The target was an endonuclease from a Planctomycetota bacterium.

Target sequence: MGNSCVKEVGAGIGQRVVVVLPLPPRELSPNARPHWAAKARAVRQYRETAYLSSLAVRPARPLHAARVTSRFFFRTQRRRDRDNLLASLKPAFDGIADARVVANDAGMIHMPVEQYVDRTDPRVEIAVETLP

Starting minibinder sequence: VSAAIRRFQRQIRALLNSGELTLKELKAIARAVKRLEGMPKKKKRFFNRAFKKLIKEAEKRGTKEDEPVDQEINNKVAAVIAEVFEELEKEDQ

A model of the two together, with the target as the first chain:
């Protein structure tokens, strides 16, 4: 009855998790033309990395409808196509769904990709939060 | 110790503390360590050797891919993780 039940009866309290990943490997860029085996390996490895990272922050129940904001932190400031950046994360979103952070991919509503510079810790932060 | 390595350590600790680490996940962790940048090659070899033995032990016990490993194996994984990361922290001082 105590505090554990409060979460379940706390209607309107949103859940938000952040999955932190390395930047996607070059082979996942839509502009890359790698050998098909190298691409397949990169897809599997990035999906698995996202799966493990997602398990660490998995909510008690999968989110059914979620706003997803993907934030890239690059070493350098360069002009980068937002659609290509989002496309490179497809294996990551699959990994997040594999971990049951969301009930399925269809429930993800992708917000515009954000870009930042961080010379010391290049990464992607994927914030997944319940819809208001 | 880099931010990426510290994050990996936190993520693995969370998985171990859940008590639900599956054989599939143990194998995935072993593969992830091989890909982890910034970890000394000597530490990677220690991880790989230790995890290979623990994976074989879980398979010998009949653990299925999606089944949690026995608590004894979970504890041994936790011990390997703790030893390596404590040594990494000391070397950075």
């Amino acid at each position: 009855m105590g505090n554990s039940c409060v979460k379940e009866v706390g209607a309107g309290i949103g859940q938000r998790v952040v999955v932190v990943l390395p930047l996607p490997p070059r082979e996942l860029s839509p502009n890359a033309r790698p050998h098909w085996a190298a691409k397949a390996r990169a897809v599997r490895q990035y999906r698995e990395t996202a799966y493990l990272s997602s398990l660490a922050v998995r909510p008690a129940r999968p989110l059914h409808a979620a706003r997803v904001t993907s934030r890239f932190f690059f070493r350098t400031q360069r002009r980068r196509d937002r659609d290509n950046l989002l496309a490179s994360l497809k294996p990551a979103f699959d990994g997040i769904a594999d971990a049951r952070v969301v009930a399925n991919d269809a429930g993800m509503i992708h917000m515009p990709v954000e870009q930042y510079v961080d010379r010391t810790d290049p990464r992607v932060e994927i914030a997944v939060e319940t819809l208001p | 110790v880099s931010a990426a390595i510290r994050r990996f350590q936190r993520q693995i600790r969370a998985l171990l503390n859940s008590g639900e680490l599956t054989l599939k996940e143990l194998k995935a962790i072993a593969r992830a360590v091989k890909r982890l940048e910034g970890m000394p090659k000597k530490k990677k070899r220690f991880f790989n050797r230790a995890f290979k033995k623990l994976i074989k032990e879980a398979e010998k016990r009949g653990t299925k891919e999606d089944e949690p490993v026995d608590q004894e194996i979970n504890n041994k994984v936790a011990a390997v993780i703790a030893e390596v990361f404590e040594e990494l922290e000391k070397e950075d001082q």

All structures and binding changes described here were predicted by computer, and none was measured.

## Mutant 1

The binder received A32→M and R35→H, both in helix 2. A32 had grazed target L52, while R35 had lain against target Q45, formed a salt bridge with E48 and hydrogen-bonded to T49. The mutant lost much predicted affinity. M32 reached target T49 and L52, but H35 held only Q45, probably being too short and too weakly charged to replace arginine.

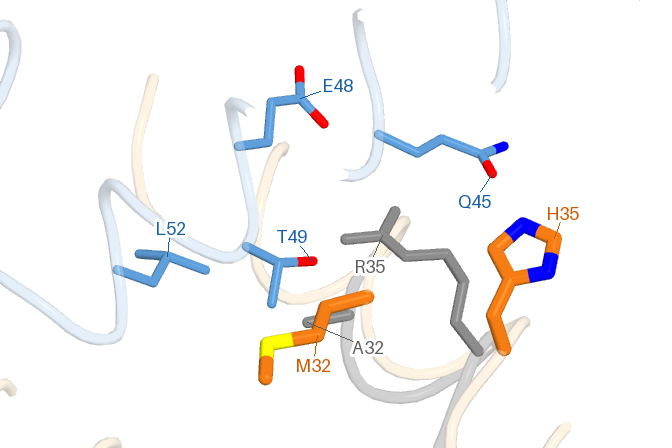
R35→H and A32→M near target Q45, E48, T49 and L52, with old side chains gray, new ones orange and target residues blue. Dashes in these pictures mark polar contacts in a single prediction; a bond that most other predictions lack is treated as absent in the text.

## Mutant 2

R35→H was next paired with Q11→Y in helix 1. Q11 had hydrogen-bonded to target S53 and rested against S53 and A56. Predicted binding was far weaker. The mutant could not be placed reliably on the target, so its contacts offered no explanation.

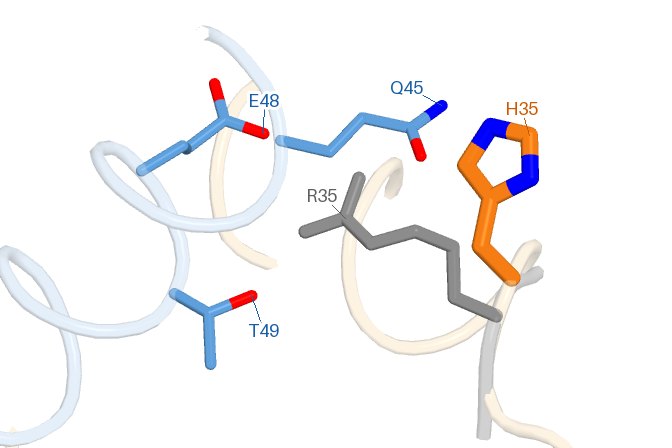
R35→H, overlaid on the reference pose, with target Q45, E48 and T49.

## Mutant 3

L15→Q altered a leucine that touched target L55, and R31→K an arginine paired with target E48. In simulations, the mutant bound far less favorably than the reference, still the starting design. Its position was uncertain, but a polar amide would plausibly make a poor partner for leucine.

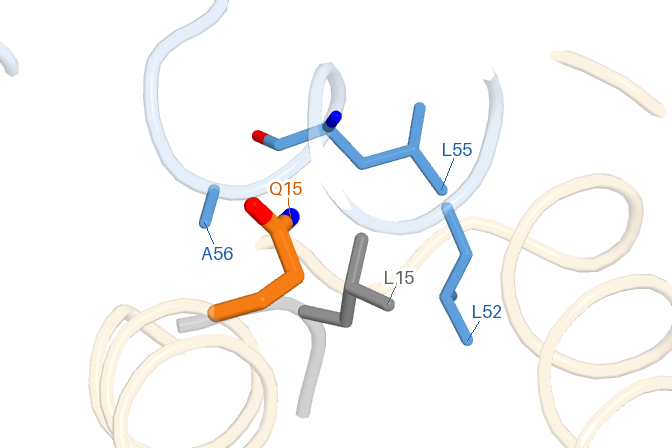
L15→Q with target L52, L55 and A56.

## Mutant 4

I29→T changed a residue lying against target L52, and R35→Q changed the partner of target Q45, E48 and T49. The mutant lost affinity in the model. T29 and Q35 only brushed target L52 and Q45, respectively, suggesting losses of both hydrophobic contact and charge pairing.

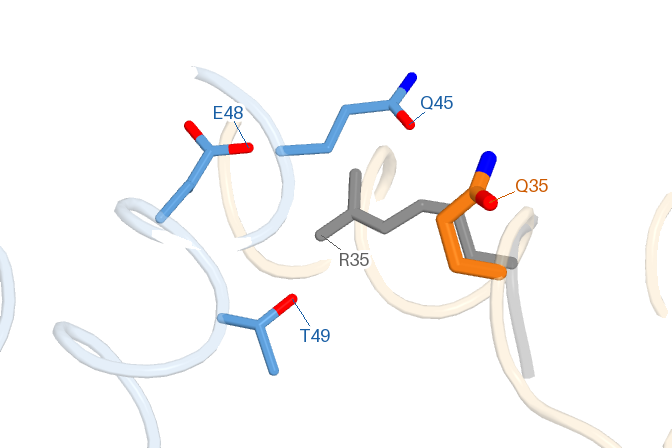
R35→Q with target Q45, E48 and T49.

## Mutant 5

R31→K and R35→M replaced both arginines that bridged to target E48. Computed binding was much weaker. K31 kept its bridge but lay near the like charge of target R44, while M35 met target P25, Q45 and Y46. Binder F8 gained target L52, and binder A28 traded E48 and L52 for Y51. The new nonpolar contacts apparently did not make up for poorer electrostatics.

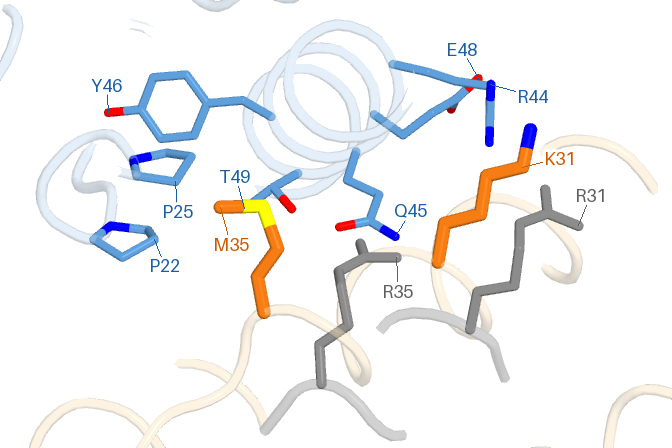
R35→M and R31→K with target residues including R44, Q45, Y46 and E48.

## Mutant 6

The changes were E25→P and A28→D, in helix 2. E25 had touched target Y51 and L55, hydrogen-bonding to the tyrosine, and A28 had sat against target E48 and L52. The modelled complex was far less favorable than the reference. P25 retained only target L55, and D28 put a negative charge beside target E48. That repulsion, or helix strain from proline, may have outweighed a new salt bridge from binder E20 to target R58.

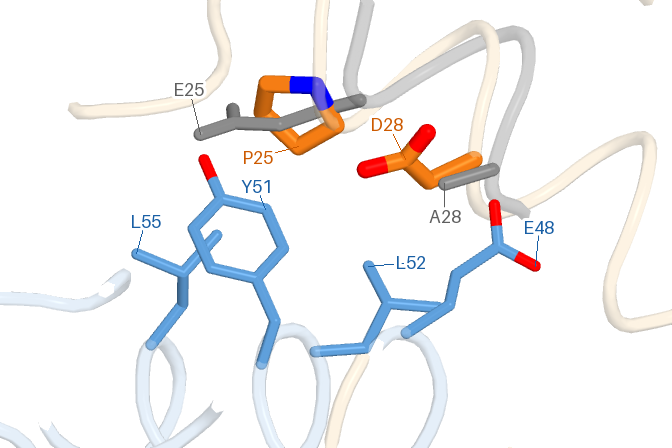
A28→D and E25→P with target E48, Y51, L52 and L55.

## Mutant 7

I12→L lay in helix 1 and T63→V in a loop, and neither original residue had lasting contact with the target. The mutant gained predicted affinity and became the reference. The new side chains also made no consistent contact, leaving the gain unexplained. Leucine favors helices more than isoleucine does, so an effect on the binder's own fold was possible.

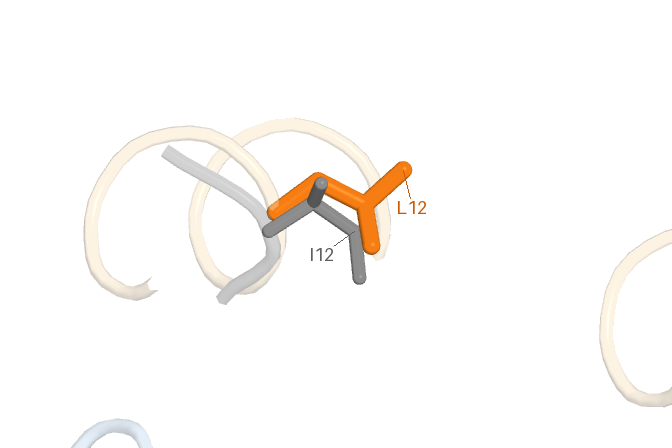
I12→L, with no target residue near enough to be drawn.

## Mutant 8

L15→E and A28→M were made on this new reference, where L15 met target L55 and A28 met target E48 and L52. Binding was predicted to be far weaker. M28 added target Y51 to its contacts, while E15 stayed against target L55. Holding a carboxylate against leucine was probably costly, although the bulk of methionine may also have mattered.

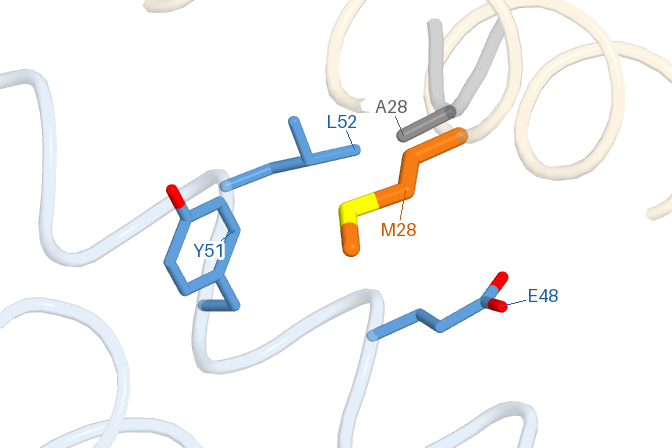
A28→M with target E48, Y51 and L52.

## Mutant 9

A3→P changed a residue touching target D121, and E25→S changed the partner of target Y51 and L55. In simulations, the mutant bound about as favorably as the reference, which was retained. P3 kept the D121 contact, while S25 merely skimmed target L52 and L55. Binder K24 settled against target Y51 and binder R31 against E48, perhaps compensating. The hydrogen bond to Y51 appeared dispensable.

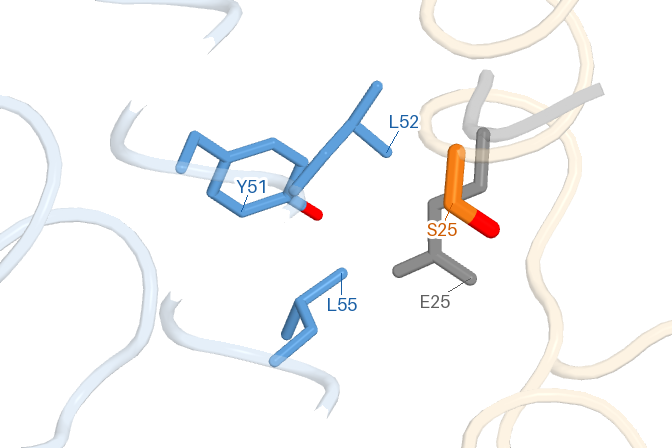
E25→S with target Y51, L52 and L55.

## Mutant 10

E20→D shortened a loop residue that grazed target R58, and I29→E put a charge on the residue facing target L52. The mutant suffered a large loss of computed affinity. No dependable binding geometry emerged, though a charge beside the hydrophobic L52 seemed the likelier cause.

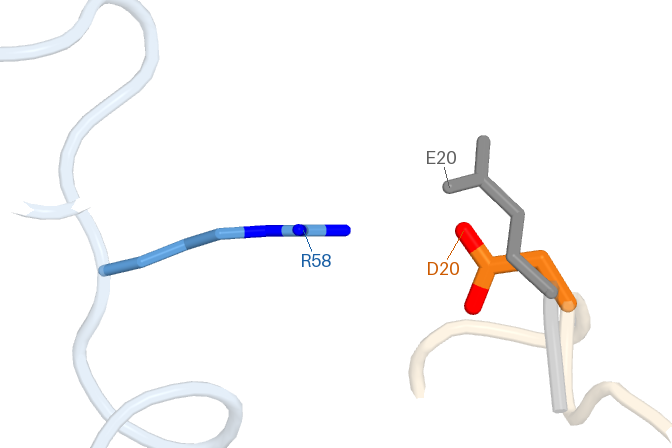
E20→D, overlaid on the reference pose, with target R58.

## Mutant 11

L15→M and E25→L changed two residues that shared target L55, with E25 also contacting Y51. Modelled binding was weaker. L25 kept only L55, M15 left it for a glancing contact with target L52, and binder I29 lost its hold on L52. The hydrophobic patch seemed to need a particular shape as well as nonpolar side chains.

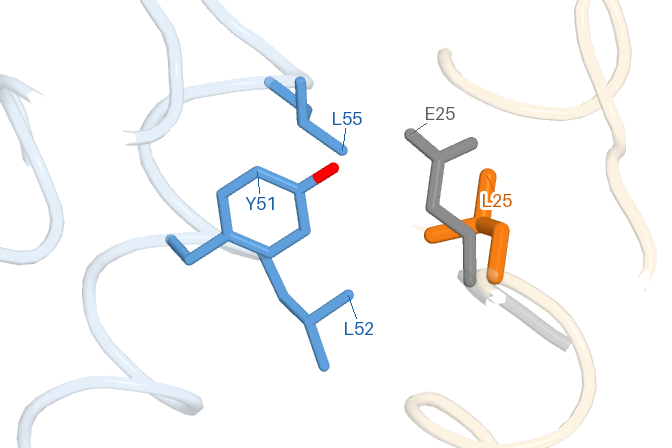
E25→L with target Y51, L52 and L55.

## Mutant 12

L15→F and A28→F placed aromatic rings where leucine had met target L55 and alanine had met target E48 and L52. The mutant was computed to bind less favorably than the reference. Yet F15 added target L52, F28 added target Y51, and binder Q11 gained a hydrogen bond to the backbone of target V20. The contacts did not explain the loss, though the rings may have crowded the interface.

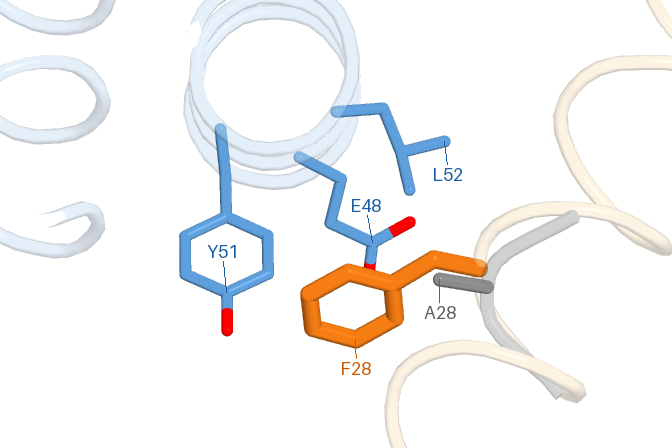
A28→F with target E48, Y51 and L52.

## Mutant 13

A4→D changed a helix 1 residue that brushed target D121, and F47→K a helix 3 residue with no lasting target contact. The mutant gained affinity in the prediction and became the reference.

D4 rested against target P22, while K47 remained out of contact. Binder F8 met target L52, binder Q11 bonded to the backbone of target V20, and binder E25 exchanged its hydrogen bond to target Y51 for a salt bridge with R58. Binder A14 lost target A56, and binder R7 no longer lay near the like charge of target R123. A small repositioning may have improved the fit, but neither change could be credited alone.

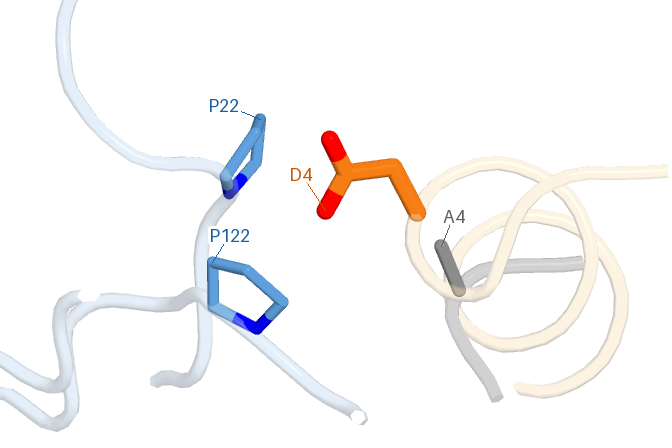
A4→D with target P22 and P122.

## Mutant 14

R7→W and E25→K were made on the updated reference. R7 had touched target V20 and bridged to D121, while E25 had touched target L55 and bridged to R58. Expected binding was far weaker, and the binder's placement was uncertain. Tryptophan could not pair with aspartate, and lysine would probably repel R58.

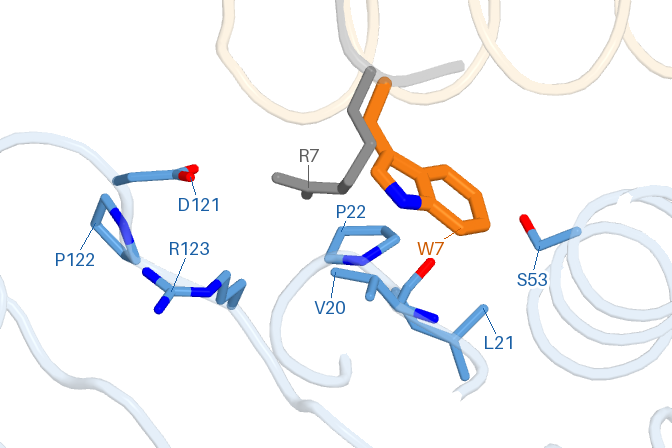
R7→W, overlaid on the reference pose, with target residues including V20, D121 and R123.

## Mutant 15

Q11→E and L15→I were both close in size to the originals. Q11 had hydrogen-bonded to target S53 and the V20 backbone and touched A56, while L15 had met target L55. In simulations, the mutant bound far less favorably than the reference. No trustworthy arrangement was found. Glutamate lacks the amide's hydrogen-bond donor and isoleucine branches nearer the backbone, and either could have spoiled the fit.

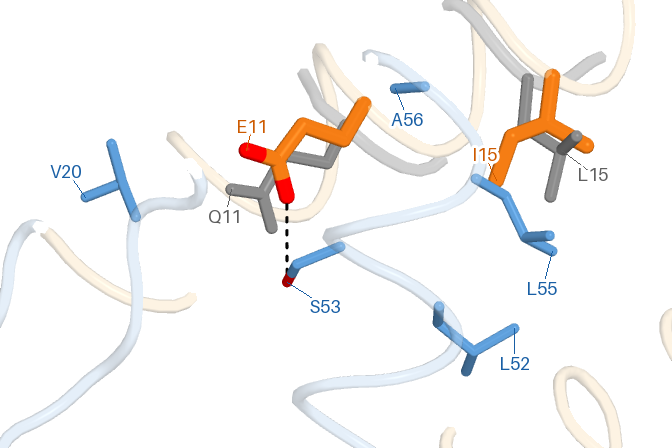
Q11→E and L15→I with target V20, L52, S53, L55 and A56.

## Mutant 16

R7→E reversed the charge of the residue that touched target V20 and paired with D121, and F8→M replaced a ring lying against target L52. Predicted affinity fell sharply. The model could not settle on a complex, but turning a salt bridge into a repulsion was a plausible cause.

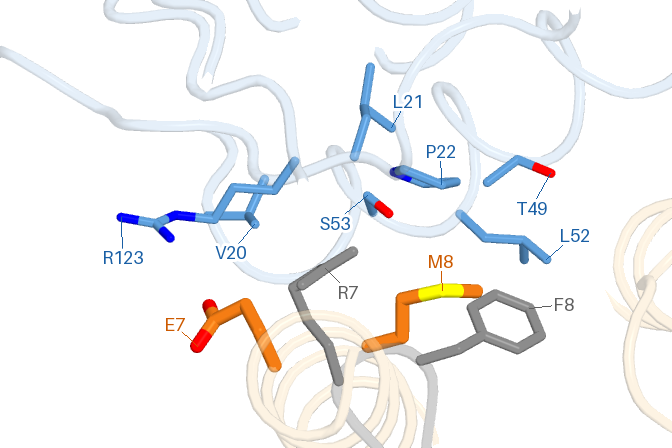
R7→E and F8→M with target residues including V20, L52 and R123.

## Mutant 17

K24→R changed a residue that skimmed target Y51, and R35→L one that lay along target Q45 and E48 and bridged to the latter. Computed binding was weaker. R24 behaved much like the lysine, whereas L35 kept only Q45. Binder L12 gained target L52, and binder A28 lost target E48. The missing salt bridge was the likeliest cause, consistent with every other replacement of R35.

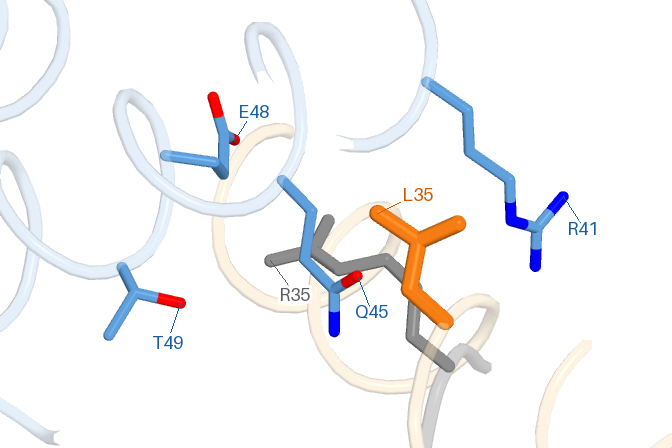
R35→L with target R41, Q45, E48 and T49.

## What the predictions favored

The best design was mutant 13, carrying I12→L, T63→V, A4→D and F47→K. It was predicted to bind far better than the starting design, with a confidently modelled interface.

Final sequence: VSADIRRFQRQLRALLNSGELTLKELKAIARAVKRLEGMPKKKKRFKNRAFKKLIKEAEKRGVKEDEPVDQEINNKVAAVIAEVFEELEKEDQ

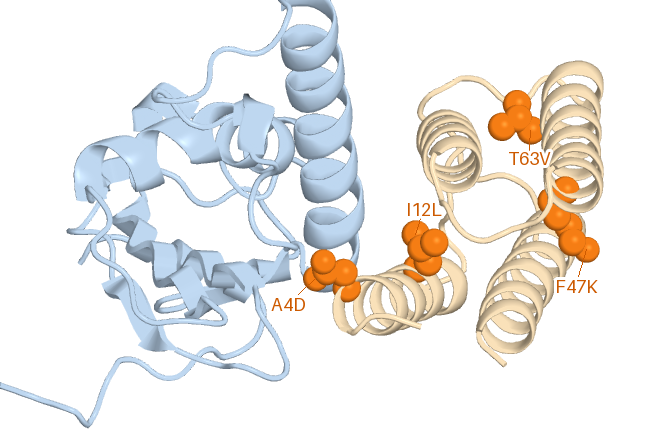
The final complex, with the target pale blue, the binder pale orange and the changed side chains as orange spheres.

Because changes came in pairs, preferences at single positions remained inferences. The predictions favored a hydrophobic center, with binder F8, L15 and a small A28 covering target L52 and L55, and a nonpolar residue kept at binder position 29. Beside it, they favored the neutral amide of binder Q11, bonded to target S53 and the V20 backbone. Complementary charges surrounded this center: binder R31 and R35 against target E48, binder R7 against target D121, and binder E25 against target R58, although serine had been tolerated at position 25 in an earlier reference.

The patterns to avoid were loss of those arginines, like charges facing each other, polar groups against the target's leucines, and extra bulk at binder positions 15 and 28. Both predicted gains came from changes at the edge of the interface or away from it, with the central side chains left intact.